The target is a Cupin type-2 domain-containing protein from Peptidiphaga gingivicola.

Target sequence: MFPRGDRLPEGTFTGAAYLYPLEDNDLLNAGAVTFEPGARNNWHAHPVAQLLVVTAGEALCKEEGKPAVRVRTGESAYTPAGVRHWHGAVPDAEMTHVAVTLKGPDGPVEWGRPVTDEEYAQAAAEAV

Starting nanobody, numbered sequentially along the chain: EVQLVESGGGLVQAGGSLRLSCVASGITYKLYVAAWYRQPPGNERDWVATILFGGIAYADSVKGRFTVSRDNAKNTLYLQMNSLEPEDTATYYCWDGRSKIWGQGTLVTVSS

Nothing here is measured in a laboratory: the structures are computed, and each effect is judged from the predicted interface.

We begin in the binder's CDR2 with alanine 57 to leucine, which is predicted to be damaging. The alanine rests against the target's Trp111, and with leucine there the nanobody can no longer be placed reliably on the target. Perhaps the space beside the indole ring accommodates a methyl group and little more. The starting design remains the current lead.

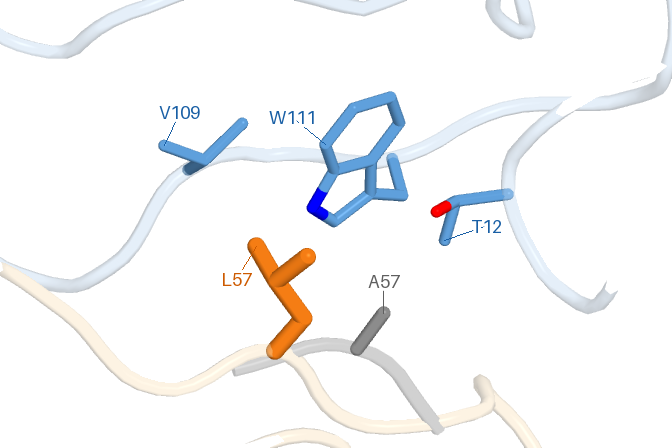
Alanine 57 to leucine near target Thr12, Val109 and Trp111, with the old side chain in gray, the new one in orange and target residues in blue. Only one of the repeated predictions is pictured each time, with dashes for its possible hydrogen bonds; a bond that most other predictions lack is treated as absent in the text.

Arginine 98 to glutamine, in CDR3, is also predicted to be damaging. The arginine lies against the target's Asp6 and forms a salt bridge with it. Glutamine can donate hydrogen bonds but has no charge, so losing that pairing is a plausible cause, although the variant's placement is too uncertain to show what replaces it.

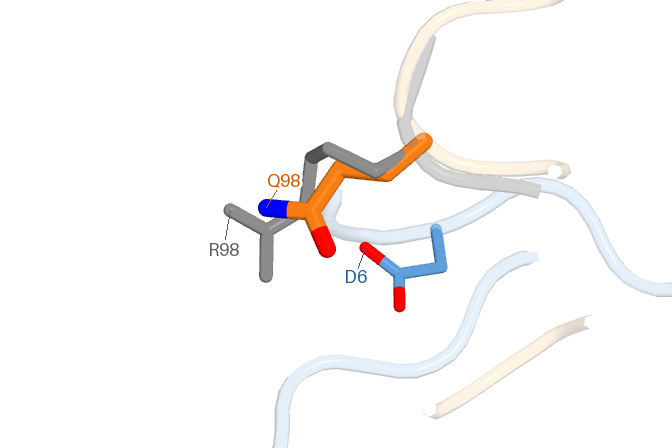
Arginine 98 to glutamine beside target Asp6, with the variant laid onto the earlier design's pose.

Next come two CDR1 substitutions together, tyrosine 32 to leucine and alanine 35 to tyrosine, and the pair is predicted to be severely damaging. In the current lead, Tyr32 touches target Pro21 and Ala35 touches target Pro9. The variant yields no dependable complex. It removes a ring from beside one proline and may crowd the other, but we cannot divide the blame.

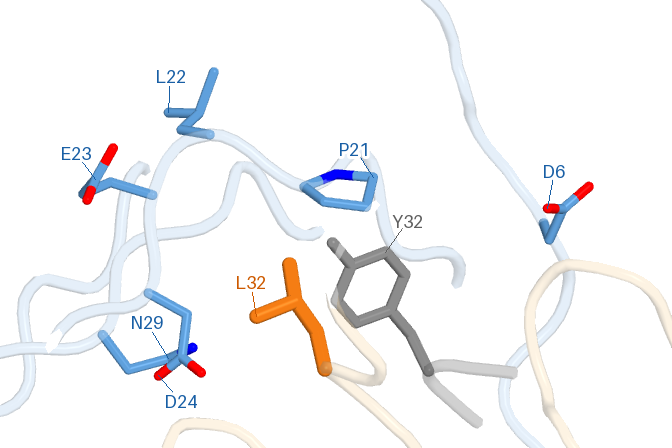
Tyrosine 32 to leucine, with target residues including Asp6, Pro21 and Asp24.

Serine 99 to threonine, in CDR3, is predicted to be advantageous. Neither side chain holds a steady contact with the target, but the neighboring binder residue, Lys100, now leans on target Arg7. Threonine's branched side chain restricts the backbone more than serine does, so the benefit may come indirectly, through the shape of the loop. This variant becomes the current lead.

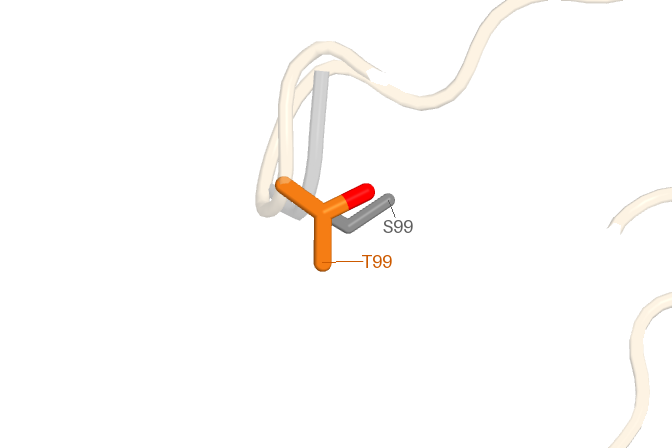
Serine 99 to threonine, with no target residue close enough to be drawn.

On that background, phenylalanine 53 to valine together with alanine 57 to isoleucine is predicted to be highly damaging. Phe53, in CDR2, spreads across the target's Leu19, Pro21, Glu23, Asp24, Asn29 and Ala30, all in strands, while Ala57 meets target Trp111. The variant has no trustworthy docking. Valine probably cannot cover so broad a patch, and isoleucine adds bulk where leucine already fares poorly. Either or both could be responsible.

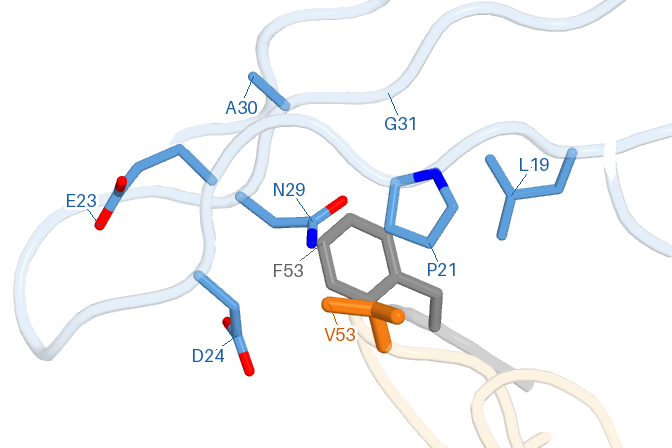
Phenylalanine 53 to valine, with target residues including Leu19, Pro21, Asp24 and Asn29.

For arginine 98 to lysine, the predicted effect is severely damaging. The positive charge survives, yet the arginine's salt bridge to target Asp6 gives way to a complex that cannot be modelled with confidence. Charge alone seems insufficient. Arginine's flat guanidinium group can offer paired hydrogen bonds to a carboxylate, with a reach and geometry that lysine does not reproduce.

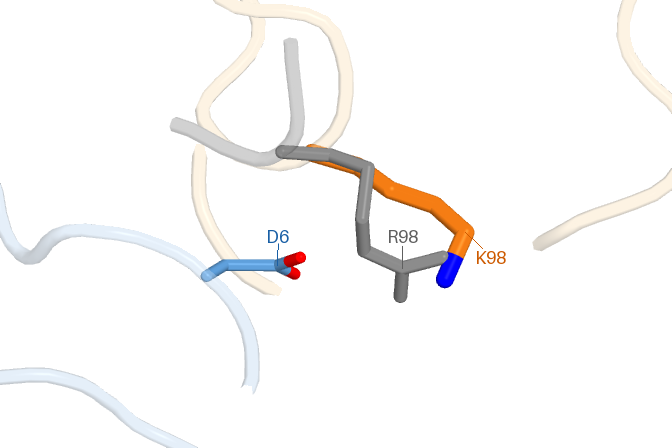
Arginine 98 to lysine beside target Asp6.

Threonine 50 to isoleucine, in CDR2, is predicted to be strongly damaging. The threonine sits against target Pro9, and the variant gives no reliable arrangement to inspect. Isoleucine keeps the branching but exchanges a hydroxyl for a larger hydrocarbon group, so we might infer that this spot beside the target's loop prefers polarity, or has little room for that shape.

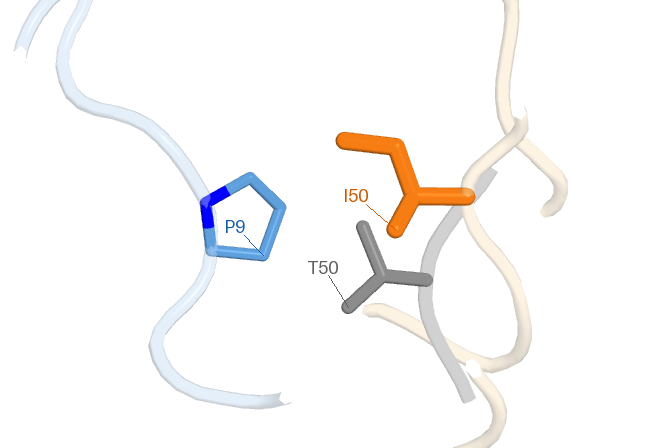
Threonine 50 to isoleucine beside target Pro9.

Back in CDR3, glycine 97 to glutamine is predicted to be damaging. The glycine makes a backbone-to-backbone hydrogen bond with target Arg7. Glutamine bonds to the backbone of target Asp6 instead, and the nanobody shifts. Binder Trp47 and Thr50 gain contacts with target Glu10, and binder Leu52 reaches target Phe13, but binder Val33 leaves target Asp6 and Leu19, and Ala35 leaves target Pro9. Having no side chain may be what lets the backbones pair closely.

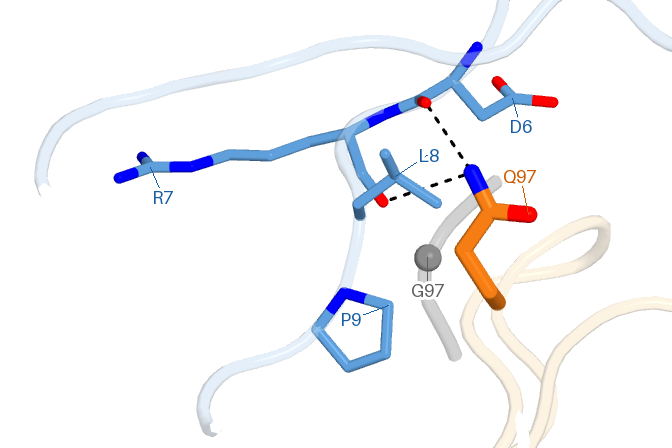
Glycine 97 to glutamine alongside target Asp6, Arg7, Leu8 and Pro9.

Now consider arginine 98 to serine, which is predicted to be very damaging. Where the current lead has its salt bridge to target Asp6, the variant offers a short, neutral side chain, and its position on the target is unresolved. Serine presumably lacks both the reach and the charge for this pairing.

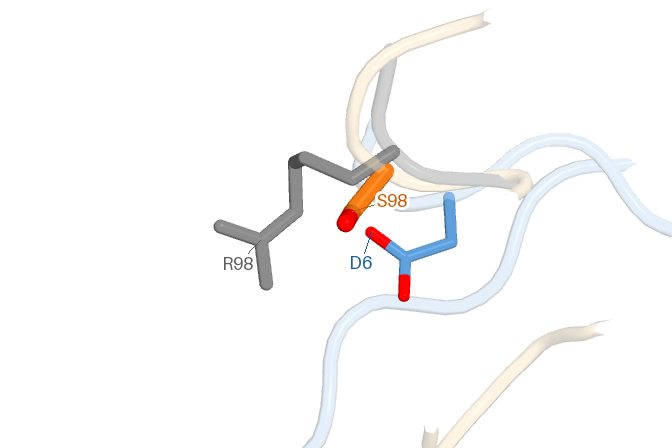
Arginine 98 to serine near target Asp6, with the variant superimposed on the earlier design's pose.

Isoleucine 56 to threonine, in CDR2, is predicted to be advantageous. The isoleucine only grazes target Val109 and Trp111, and threonine keeps just a faint contact with the latter. Elsewhere, binder Phe53 loses target Ala30. These contacts do not explain the gain, although a polar group may suit a position at the edge of the interface. Thr56 joins Thr99 in the current lead.

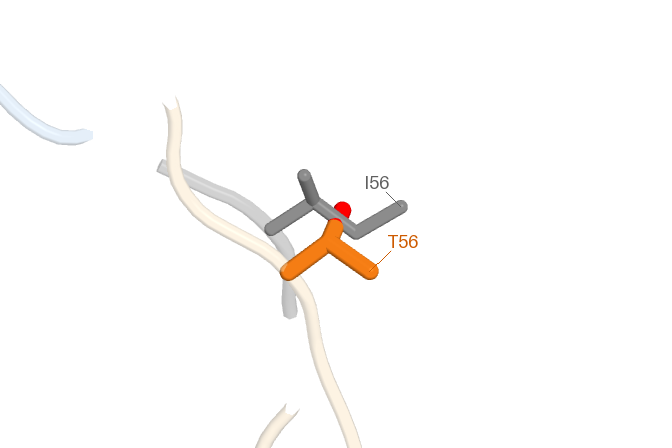
Isoleucine 56 to threonine, with no target residue near enough to appear.

Lysine 100 to glutamate, a charge reversal in CDR3, is predicted to be tolerated, leaving the design essentially level. Both side chains lie against target Arg7, and glutamate adds a salt bridge to it. That looks attractive, but the cost of taking charged groups out of water can cancel the reward for pairing them, which may be happening here. The current lead keeps Lys100.

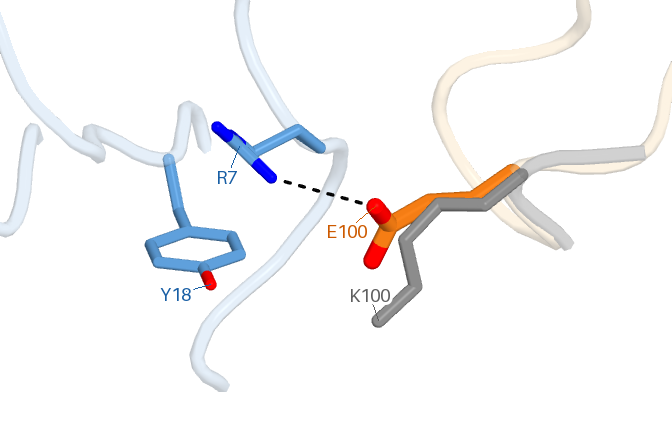
Lysine 100 to glutamate, with target Arg7 and Tyr18.

With glycine 54 to aspartate, in CDR2, the predicted effect is damaging. Glycine is only lightly in touch with target Asp24 and Asn29, while aspartate brushes target Asn29 and Val109, and binder Phe53 recovers target Ala30. In this setting the new carboxylate finds no positive partner, and an unpaired negative charge near an acidic part of the target may be the cost.

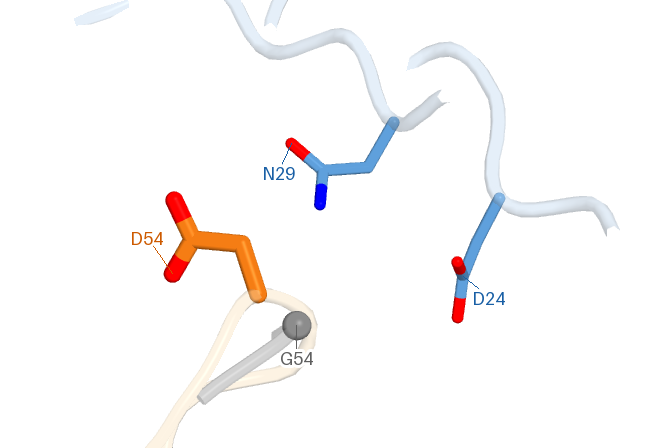
Glycine 54 to aspartate near target Asp24 and Asn29.

The next variant combines leucine 52 to isoleucine with glycine 54 to aspartate, and it is predicted to be advantageous. Leu52 hardly reaches target Leu8, whereas Ile52 settles against it. Asp54 now forms a salt bridge with target Lys103, despite lying close to the like charge of target Asp24. Binder Tyr32 also gains target Asp24, binder Trp47 bonds to the backbone of target Glu10, and Phe53 trades target Glu23 for Ala30.

Since the aspartate alone is unfavorable, isoleucine probably seats CDR2 so that the charge can find a partner. Both substitutions pass into the current lead.

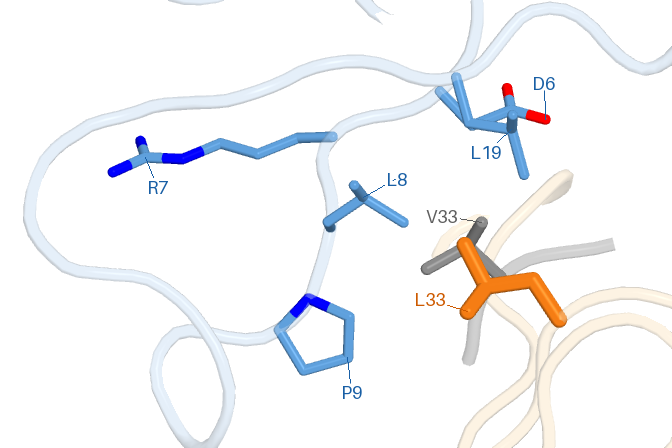
Valine 33 to leucine, the substitution taken up next, with target Asp6, Arg7, Leu8, Pro9 and Leu19.

One variant belongs just before that pair, while the current lead still has Leu52 and Gly54: valine 33 to leucine, in CDR1, which is predicted to be severely damaging. Valine touches target Asp6, Leu8 and Leu19, whereas leucine touches Leu8 and Pro9. Binder Tyr32 and Leu52 pick up contacts, but binder Ala35, Phe53 and Trp95 lose target Pro9, Glu23 and Arg7, respectively. The longer side chain seems to disturb a close fit, and Val33 is retained when Ile52 and Asp54 come in.

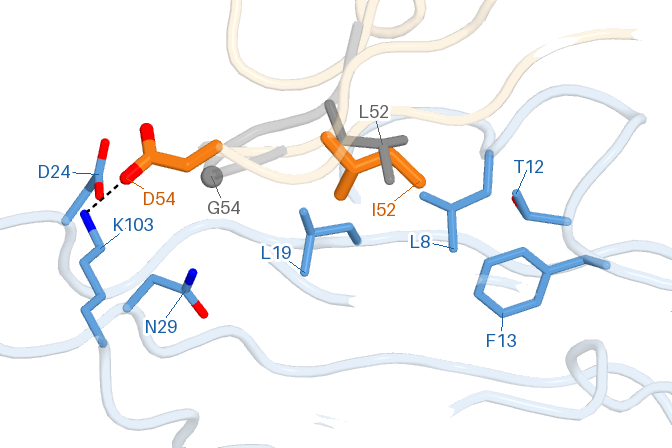
Leucine 52 to isoleucine and glycine 54 to aspartate, with target residues including Leu8, Asp24 and Lys103.

With Ile52 and Asp54 in place, threonine 50 to asparagine is predicted to be advantageous. Asparagine preserves the contact with target Pro9, and binder Val33 now touches that proline too, although binder Trp47 gives up its contacts with target Glu10. Taken with the isoleucine result at position 50, this suggests that a modest polar side chain helps the binder close around the proline. Asn50 is carried forward.

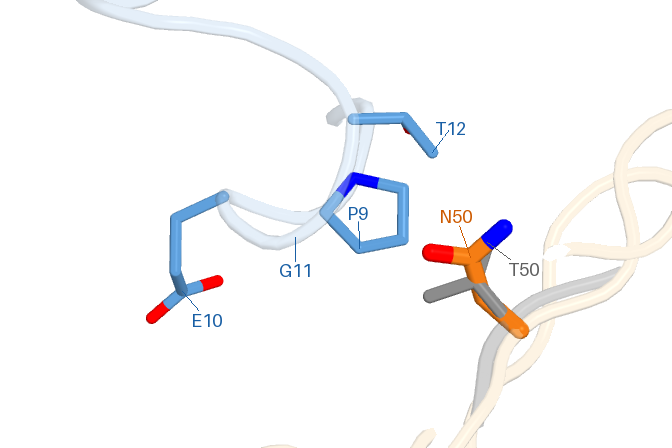
Threonine 50 to asparagine beside target Pro9, Glu10, Gly11 and Thr12.

Isoleucine 52 to leucine restores the original residue and is predicted to be highly damaging. Isoleucine contacts target Leu8 and Pro9, while leucine keeps only Pro9. Binder Asp54 loses its salt bridge to target Lys103, along with its closeness to target Asp24, and binder Tyr37 no longer lies against target Glu10. A new hydrogen bond from Asn50 to target Thr12 does not compensate. This supports the idea that the branching at position 52 helps to position Asp54.

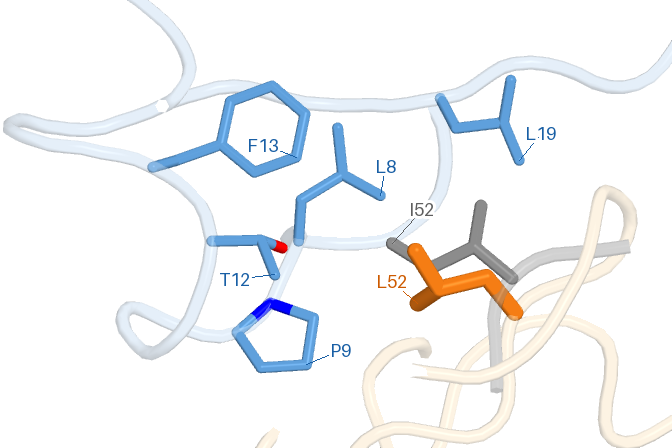
Isoleucine 52 to leucine, with target Leu8, Pro9, Thr12, Phe13 and Leu19.

Arginine 98 to glutamine, now made on the current lead, is again predicted to be damaging. This time we can inspect the contacts: glutamine still touches target Asp6, but the salt bridge is gone, and binder Tyr32 loses target Asp24. Simply reaching the aspartate appears to be no replacement for arginine's charged pairing.

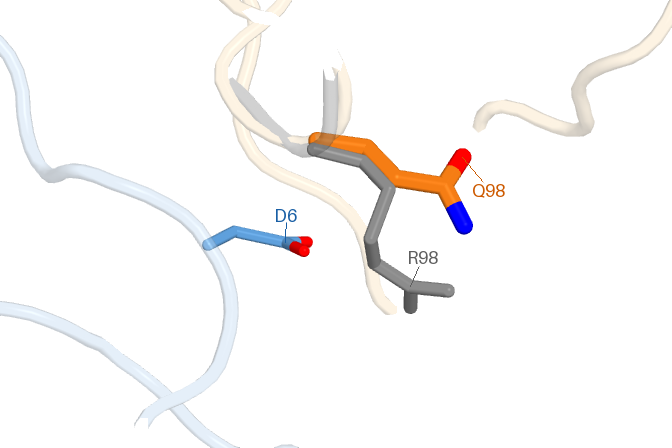
Arginine 98 to glutamine next to target Asp6.

Alanine 35 to glycine, together with asparagine 50 to tyrosine, is predicted to be strongly damaging. Both original residues touch target Pro9. Glycine gives up that contact, while tyrosine keeps it and adds contact and a hydrogen bond with target Thr12. Meanwhile binder Tyr37 and Asp54 lose their packing against target Glu10 and Pro108, respectively. The missing methyl, the bulky ring or both may upset the fit.

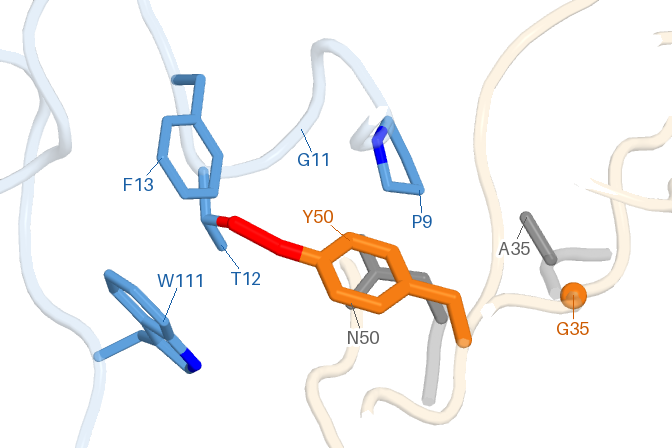
Alanine 35 to glycine and asparagine 50 to tyrosine, with target residues including Pro9 and Thr12.

Tyrosine 32 to glycine, in CDR1, is predicted to be severely damaging. The tyrosine covers target Pro21 and Asp24, whereas glycine merely skims target Asp6. Binder Leu31 takes up contact with Pro21, but Arg98 no longer nestles against target Asp6. Losing the ring probably removes useful surface, and glycine may also loosen the loop.

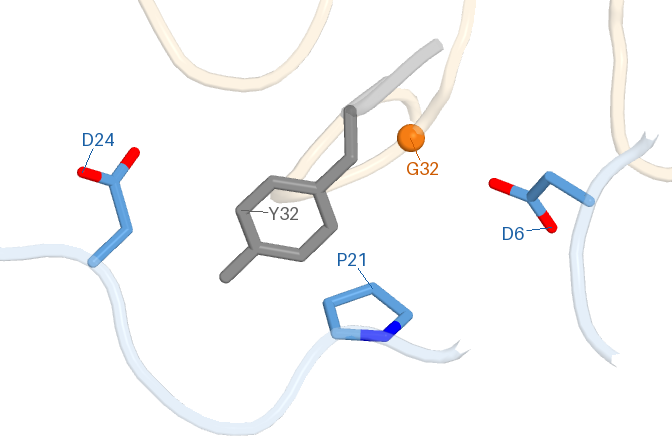
Tyrosine 32 to glycine, with target Asp6, Pro21 and Asp24.

The best design overall therefore carries Asn50, Ile52, Asp54, Thr56 and Thr99. It is predicted to be far better than the start, with a confidently modelled interface.

Its sequence is: EVQLVESGGGLVQAGGSLRLSCVASGITYKLYVAAWYRQPPGNERDWVANIIFDGTAYADSVKGRFTVSRDNAKNTLYLQMNSLEPEDTATYYCWDGRTKIWGQGTLVTVSS

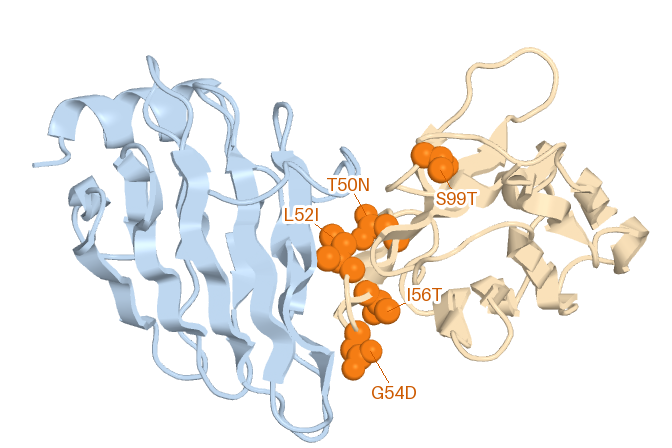
The whole final complex, with the target in pale blue, the binder in pale orange and the side chains that differ from the start as orange spheres.

So what does this target want from a binder? The predictions favor a close fit around its loop from Asp6 to Gly11. On the binder, that means arginine at 98 to pair with target Asp6, glycine at 97 to meet the backbone of target Arg7, and compact residues around target Pro9: Val33, Ala35 and the polar Asn50. Binder Tyr37, Trp47 and Trp95 also line this loop, although no variant tests them.

Over the target's strands, the favored design keeps the aromatic rings of Tyr32 and Phe53, with direct evidence only for Tyr32, and a small Ala57 beside target Trp111. The predictions favor Asp54 facing target Lys103 when Ile52 accompanies it, and threonine at the peripheral positions 56 and 99, for reasons the contacts leave open.

They argue against extra bulk at binder positions 33, 57 and 97, isoleucine at 50, leucine at 52 alongside Asp54, and replacing Arg98 even with lysine. And a new hydrogen bond or salt bridge does not by itself make a better predicted interface, especially when it costs the packing around it.